The target is a DUF2087 domain-containing protein from Micrococcales. The site considered here is a mostly helical surface, bordered by loops and short strands.

Target sequence: MAPSDPGGLHWRRVLATLGNSHARTAYAQILLGAGLPELLPGVKEQQRSRALAALLASGLVEQRTPGGLVASETVFRELLAQQPRQPQTGPDRFLRLGRIVNYPANRAERRRLLERIAGEIAAPGEQLTEQQVNERLLDYADDVVLLRRYLVDFGLLQRTRSGSSYCLPPD

Starting antibody Fv: VH: EVQLVQSGAEVKKPGASVKVSCKASGYTFTNSDMHWVRQAPGQGLEWMGRIDPDDGNTNYAQKFQGRVTMTRDTSISTAYMELSRLRSDDTAVYYCARFFGRYWGQGTLVTVSS VL: QSVLTQPPSVSEAPRQRVTISCSGSSSNFGYYLVHWYQQLPGKAPKLLIYYNFFRAAGVSDRFSGSKSGTSASLAISGLQSEDEADYYCAADDFILFTSVFGGGTKLTVL

Predicted starting complex, target first:
């Protein structure tokens, strides 16, 4: 039995089972301690039988004793272990809900993050006061002075000679 | 008491069709699937298909797809199985059954001989 | 198309225990539910065990079912001469609404 099969069809069967309203209701009843005679009162025998069959076949429900039903304590943990998280790439890995969590130590990665931010806060040709720049940078960081300084130091935002306005560099 | 009473034995020639009936009593006919299972002489049980009597929906074993038709008449609580293009190896006892219940019909012998 | 394999025959002495196996060839067998039937000569089959391990009403507690991996088993304890019969497993695919029977096992009580 190769582990190369464990993630795809099995988790789909769990989701398909819980997508059925009778199976989902029966699962909740079993979680609360119901036995077989108490499942899905008033539901047709075929539909009750199919709901229980789906719960048993998916691994959501097990027999622990003769005639006893219990919800699996491990099925969700086992499914999660089969499908490790895929790591994020690019600037998004330094952002949470659109705000910087940390600045990359690598200069090229830091530049890509800053390039994105510069392009989001200003349009080509737009002239901004320092207050306007700070207000727009608040969406990205608590320390707007540091972020603005990075943008200028990386050449991604130009400050005029008087210091009264900012713009994106030409090109 | 629950009963499933099937039609009587049939003798058919190759190429003909047979239709076996199964009359249910003692329960609500539309609450339970009806299955058809056959058994050739000296052989094991072979599932043919099922019908949901409530809506008439069917599923057939692949071996019988295209030759079997399962129907029902809810007004008389009766299920039917029709097998067409009969061959000598279709000679068997044909049962109706509530597959998850406790009840089988008495069986209907269908003999196919030239 | 699923295939269920049963031994063609088993035998055991009275008052002993016997186990009848039912093995699936499909990797999906773990997701099927297994039923067991007894068939006496000349009679229609009788349901013993459904959904792997539930006994049907009126069936003696000498009969029990179990399932693991690609195999299911019917166990009969305290064998009696009236237990001589053919025994069939069946498996249901609840997604496709199809079923298949095993080839059957003849039980002899010596």
């Amino acid at each position: 039995m190769a582990p190369s099969d464990p993630g795809g069809l099995h988790w789909r069967r769990v989701l398909a089972t819980l997508g059925n309203s009778h199976a989902r209701t029966a699962y909740a009843q079993i979680l609360l301690g119901a036995g077989l005679p108490e499942l899905l009162p008033g539901v047709k025998e075929q539909q009750r039988s199919r709901a229980l069959a789906a719960l048993l076949a998916s691994g959501l429900v097990e027999q622990r004793t003769p005639g006893g039903l219990v919800a699996s304590e491990t099925v969700f943990r086992e499914l999660l272990a089969q499908q490790p998280r895929q790591p994020q790439t690019g600037p998004d890995r330094f952002l949470r809900l659109g705000r910087i969590v940390n600045y990359p130590a690598n200069r090229a990665e830091r530049r890509r993050l800053l390039e994105r931010i510069a392009g989001e806060i200003a349009a080509p040709g737009e002239q901004l006061t320092e207050q306007q720049v700070n207000e727009r940078l608040l969406d990205y960081a608590d320390d707007v002075v540091l972020l603005r300084r990075y943008l200028v130091d990386f050449g991604l935002l130009q400050r005029t000679r008087s210091g009264s306005s900012y713009c994106l560099p030409p090109d | 008491e629950v009963q499933l009473v099937q039609s009587g034995a049939e003798v058919k020639k190759p190429g003909a069709s047979v239709k076996v009936s199964c009359k249910a009593s003692g329960y609500t006919f539309t609450n339970s699937d009806m299955h058809w299972v056959r058994q050739a002489p000296g052989q094991g049980l072979e599932w043919m298909g099922r019908i949901d009597p409530d809506d008439g929906n069917t599923n057939y074993a692949q071996k019988f797809q295209g030759r079997v038709t399962m129907t029902r008449d809810t007004s008389i609580s009766t299920a039917y199985m029709e097998l067409s293009r009969l061959r000598s190896d279709d000679t068997a006892v044909y049962y109706c059954a509530r597959f998850f219940g406790r009840y089988w019909g008495q069986g209907t012998l269908v003999t196919v001989s030239s | 198309q699923s295939v269920l394999t049963q031994p063609p025959s088993v035998s055991e002495a009275p008052r002993q225990r016997v186990t009848i196996s039912c093995s699936g060839s499909s990797s999906n067998f773990g997701y099927y539910l297994v039923h067991w039937y007894q068939q006496l000569p000349g009679k229609a089959p009788k349901l013993l065990i459904y959904y792997n391990f539930f006994r049907a009403a009126g069936v003696s507690d000498r009969f029990s079912g179990s399932k693991s991996g690609t195999s299911a088993s019917l166990a009969i304890s305290g064998l009696q001469s009236e237990d001589e019969a053919d025994y069939y497993c069946a498996a249901d695919d609840f997604i496709l609404f199809t079923s298949v029977f095993g080839g059957g096992t003849k039980l002899t009580v010596l």

Binder residues are labelled heavy or light and numbered sequentially along each chain. All structures and binding effects here are computed, not measured.

## Round 1

What does light N28R, in CDR-L1, do to the starting design?

Prediction: Computed binding goes down. Neither version has a reliable pose, so contacts cannot explain why. The start remains the template, the best design so far, on which each round builds.

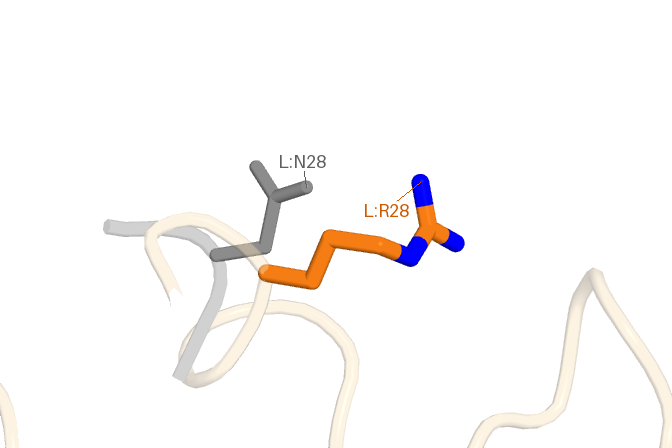
Light N28R, with the old binder overlaid on the new pose, shows the old side chain in gray and the new in orange, with no target residue (blue elsewhere) close enough to draw. Throughout, dashed lines are the polar contacts of just the one model drawn; the text goes by what most predictions agree on, which may be fewer bonds.

## Round 2

How does heavy D52V + light L33H fare, in CDR-H2 and CDR-L1?

Prediction: Predicted affinity decreases. There is still no dependable interface to interpret, and both mutations are dropped.

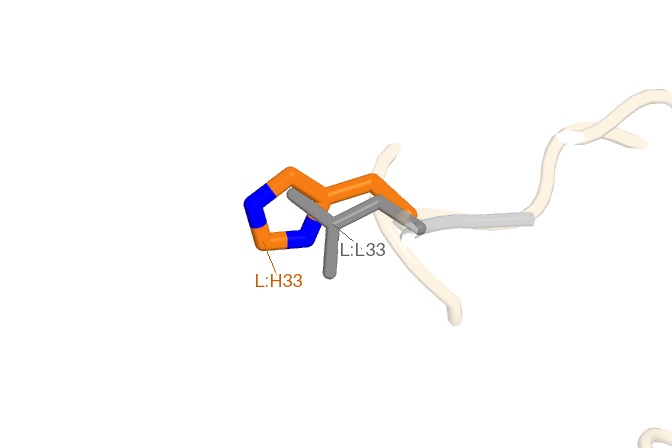
Light L33H, with the old binder overlaid on the new pose and no target residue within drawing range.

## Round 3

What if CDR-L1 gains an acid through light Y31D?

Prediction: Computed binding goes up. A defined pose emerges, with light D31 forming a salt bridge to target R13. This charge pairing probably helps position the antibody, and the mutation enters the template.

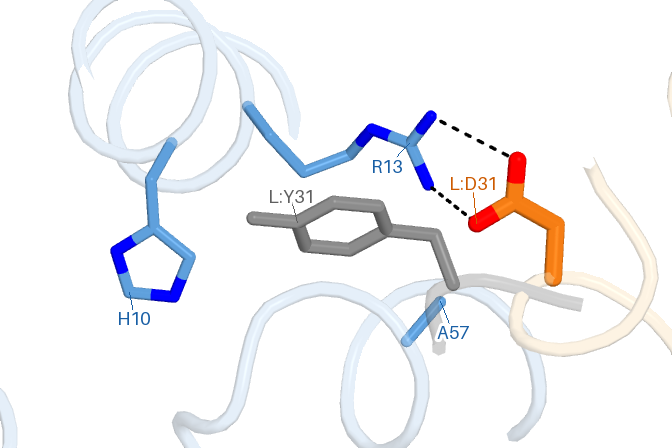
Light Y31D with target H10, R13 and A57.

## Round 4

What follows from heavy D52W + light F94Q?

Prediction: Predicted affinity decreases sharply. In the template, heavy D52 makes a salt bridge with target K44, while light F94 in CDR-L3 rests against target S49, R50 and A53. The variant cannot be placed reliably; losing either the charge or the ring could be responsible. The template stands.

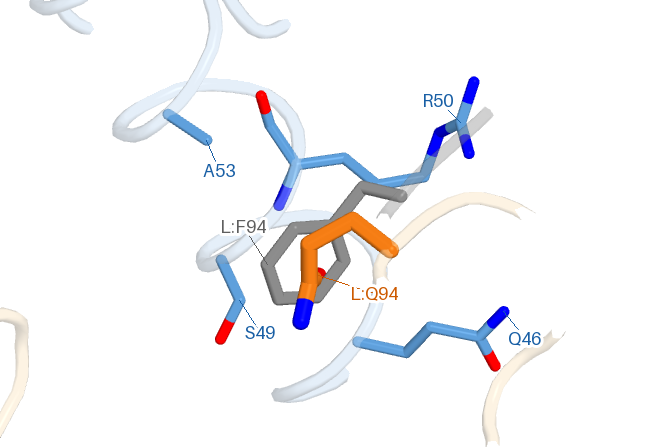
Light F94Q with target Q46, S49, R50 and A53.

## Round 5

How does CDR-H3 respond to heavy R98I?

Prediction: Computed binding goes down a long way. Isoleucine cannot reproduce the salt bridge from heavy R98 to target E45, which may be why the pose becomes uncertain. Arginine stays.

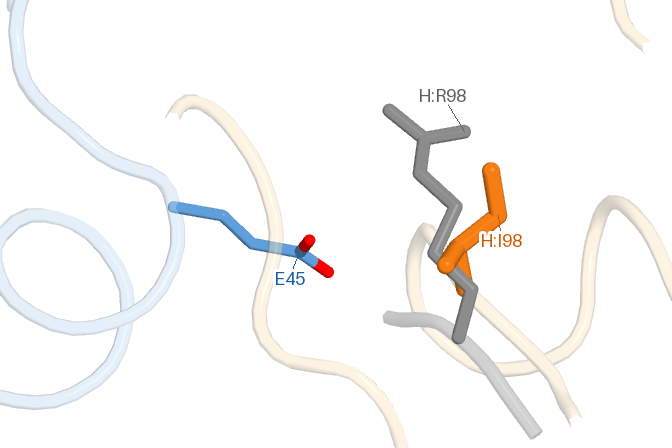
Heavy R98I with target E45.

## Round 6

What about replacing aromatic rings with light Y51K + light F97L?

Prediction: There is a large decrease in predicted affinity. Light Y51 in CDR-L2 lies against target L36, S49 and L52 and hydrogen-bonds to that serine; light F97 contacts target Q46. The variant has no clear pose. Lysine plausibly suits the leucine patch poorly, though its effect is not isolated. Neither mutation is kept.

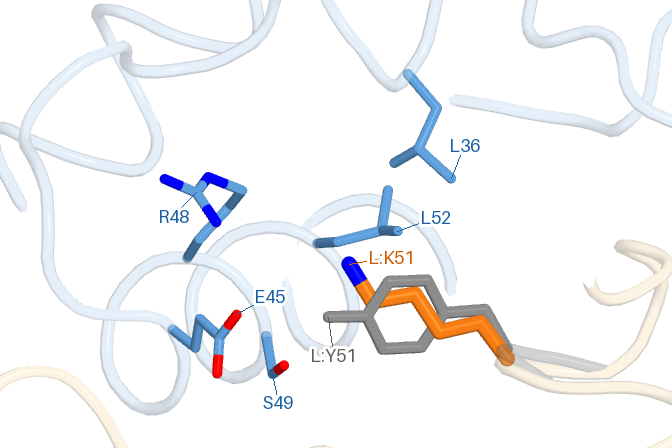
Light Y51K, overlaid on the template's pose, with target L36, E45, R48, S49 and L52.

## Round 7

What does heavy S32Y do in CDR-H1?

Prediction: Computed binding goes down steeply. The small serine hydrogen-bonds to target E45, whereas tyrosine leaves no trustworthy pose, perhaps because its ring is too bulky here. The template is unchanged.

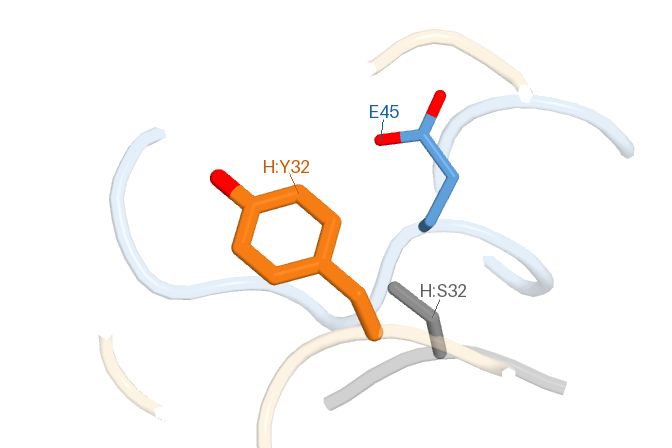
Heavy S32Y with target E45.

## Round 8

How does light F97D, in CDR-L3, compare with the template?

Prediction: Predicted affinity increases. Contact with target Q46 gives way to a salt bridge with target R50, which also gains a hydrogen bond from the light F94 backbone. Pairing with this arginine appears more valuable than the ring's packing. Light D97 is carried forward.

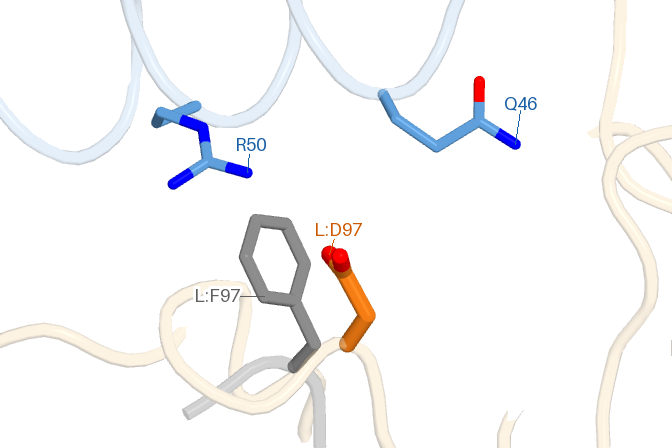
Light F97D with target Q46 and R50.

## Round 9

What happens with the more polar side chains of light L33H + light F94Y?

Prediction: Predicted affinity decreases greatly. Light L33 sits against target S49 and A53, and light F94 against target R50 and A53. With the mutations, the pose is unresolved. Polar groups may be costly to bury beside alanine, but either change could be the cause. Both are discarded.

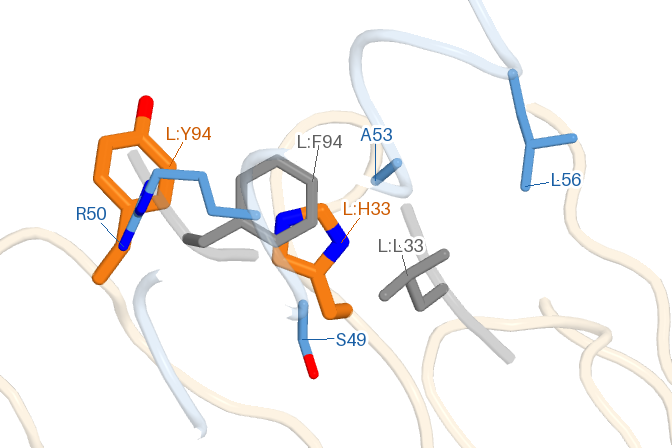
Light F94Y and light L33H with target S49, R50, A53 and L56.

## Round 10

What comes of heavy N31K + heavy F99Y, in CDR-H1 and CDR-H3?

Prediction: Computed binding goes up. Heavy K31 keeps the backbone-to-backbone hydrogen bond with target E45 and adds a hydrogen bond to the target G42 backbone. Heavy Y99 retains the ring's contact with target E45, extends to Q46 and S49, and hydrogen-bonds to S49. Either gain could matter, and both mutations join the template.

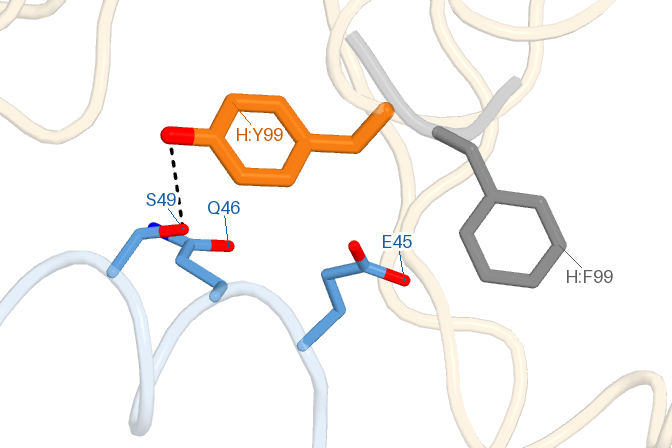
Heavy F99Y with target E45, Q46 and S49.

## Round 11

What is the effect of heavy R50L + light D97E?

Prediction: Computed binding goes down heavily, and no reliable pose remains. The longer glutamate may misalign the salt bridge that light D97 makes with target R50. Heavy R50 has no persistent target contact but might support the binder's loops. These possibilities cannot be separated, and the template holds.

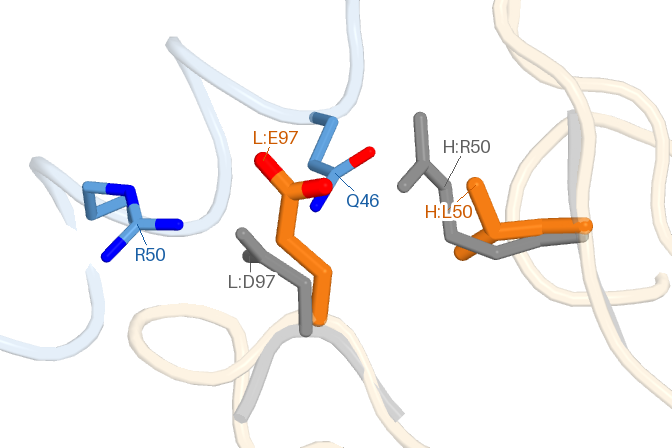
Light D97E and heavy R50L, overlaid on the template's pose, with target Q46 and R50.

## Round 12

What if CDR-H3 takes heavy F100P + heavy R102D?

Prediction: Predicted affinity increases. Proline only grazes target E45, where phenylalanine packed, and heavy position 102 makes no lasting target contact in either form. Light Y51 switches its hydrogen bond from target S49 to E45, while E45 loses its hydrogen bond with heavy S32 and salt bridge with heavy R98. These contacts do not readily explain the gain; loop shape or charge may contribute. Both mutations are kept.

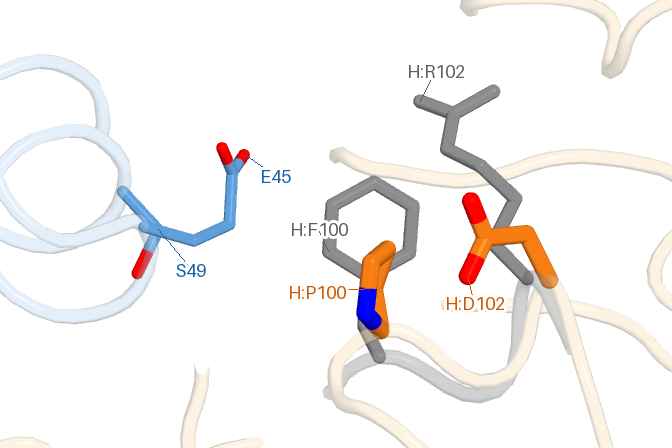
Heavy F100P and heavy R102D with target E45 and S49.

## Round 13

How does heavy P100E perform?

Prediction: A steep decrease in predicted affinity follows. Proline only brushes target E45, yet with glutamate the pose becomes uncertain. Repulsion between the acids or a looser loop could explain this. Proline remains.

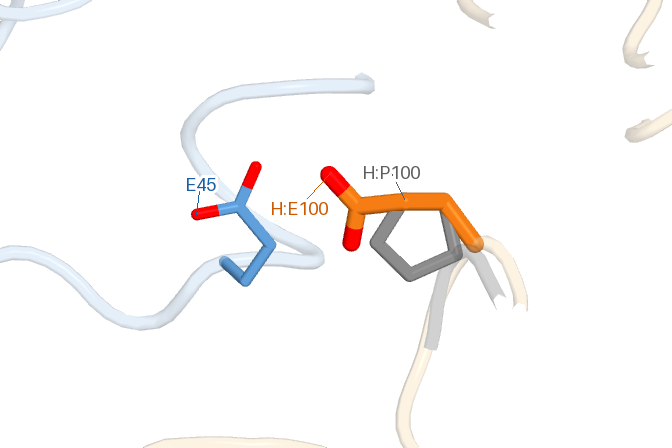
Heavy P100E, overlaid on the template's pose, with target E45.

## Round 14

What does heavy D33R + light G30V do, in CDR-H1 and CDR-L1?

Prediction: Computed binding goes down sharply. Heavy R33 keeps the aspartate's contact with target Q46 but brings positive charge near target R50. Heavy K31 loses its hydrogen bonds to target G42 and E45, and heavy Y99 its bond to S49. Light V30 skims target A57, as glycine does, and also R13. Repulsion is a plausible but unisolated cause. Neither mutation is retained.

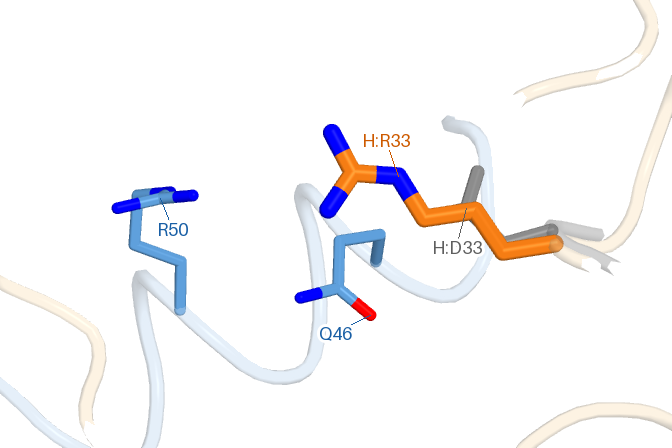
Heavy D33R with target Q46 and R50.

## Round 15

What results from heavy Y99H + light F54L?

Prediction: Predicted affinity decreases substantially, with no dependable pose. In the template, heavy Y99 spans target E45, Q46 and S49, while light F54 in CDR-L2 covers target L36, G67 and L69. The smaller replacements may fill either surface less well. The template keeps its residues.

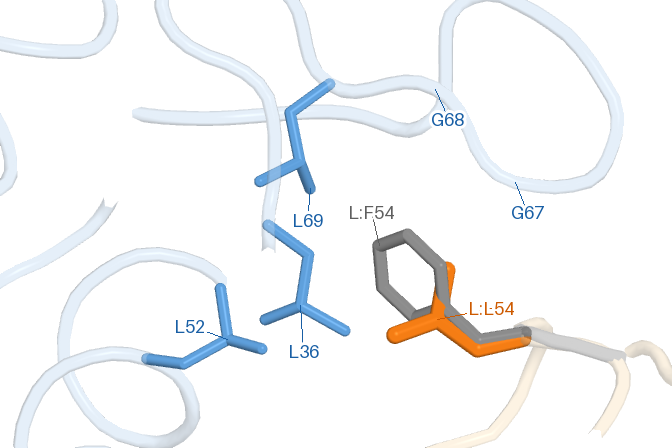
Light F54L, overlaid on the template's pose, with target L36, L52, G67, G68 and L69.

## Round 16

How does light D31R + light Y51W fare?

Prediction: Computed binding goes down by a wide margin. Light R31 still touches target A57 but loses the salt bridge to R13. Light W51 keeps the tyrosine's packing, adds target R48, and trades the hydrogen bond with E45 for a backbone hydrogen bond to Q63.

The pose shifts: light N52 engages target Q63, light F53 moves from target L56 and L69 to G67, and heavy D54 stops packing against target K44. The new contacts apparently cannot offset the losses, and both mutations are dropped.

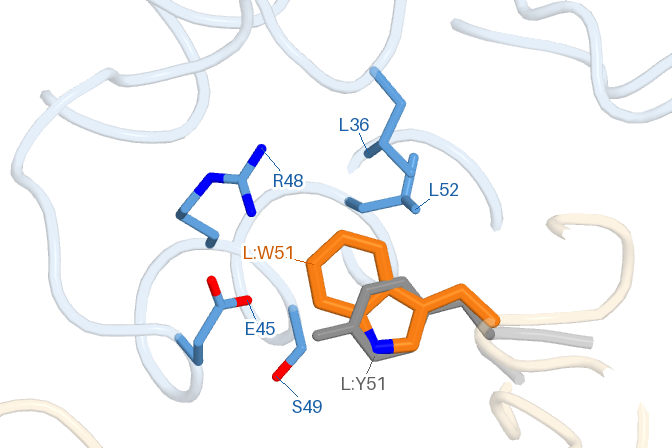
Light Y51W with target L36, E45, R48, S49 and L52.

## What does this target want from a binder?

The best design is the template from round 12, carrying light Y31D + light F97D + heavy N31K + heavy F99Y + heavy F100P + heavy R102D. Its predicted affinity is far above the start's, and its interface is modelled with confidence.

Final sequence: VH: EVQLVQSGAEVKKPGASVKVSCKASGYTFTKSDMHWVRQAPGQGLEWMGRIDPDDGNTNYAQKFQGRVTMTRDTSISTAYMELSRLRSDDTAVYYCARYPGDYWGQGTLVTVSS VL: QSVLTQPPSVSEAPRQRVTISCSGSSSNFGDYLVHWYQQLPGKAPKLLIYYNFFRAAGVSDRFSGSKSGTSASLAISGLQSEDEADYYCAADDFILDTSVFGGGTKLTVL

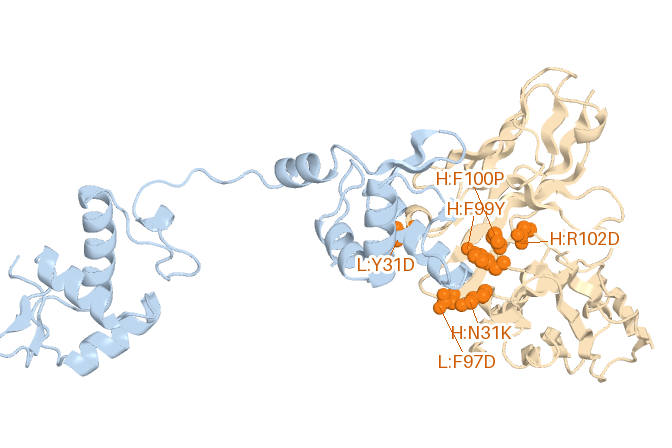
The final complex, with the target pale blue, the binder pale orange and side chains that differ from the start as orange spheres.

The predictions favor aspartates facing the target's basic residues: light D31 at R13, light D97 at R50, and heavy D52 and D54 at K44. They also favor aromatic residues at light Y50, Y51, F53 and F54 over the target's L36, L52, L56 and L69, with nonpolar light L33 and F94 beside target A53. Heavy K31 and Y99 supply hydrogen bonds along target G42 to S49. Heavy P100 and D102 are favored as a pair, despite little direct contact.

The predictions argue against tyrosine at heavy 32, isoleucine at heavy 98 and glutamate at heavy 100, all near target E45. Less certainly, because those mutations come paired with others, they discourage positive charge near target R13 or R50, polar groups beside target A53, and lysine or a smaller side chain over the leucine patch.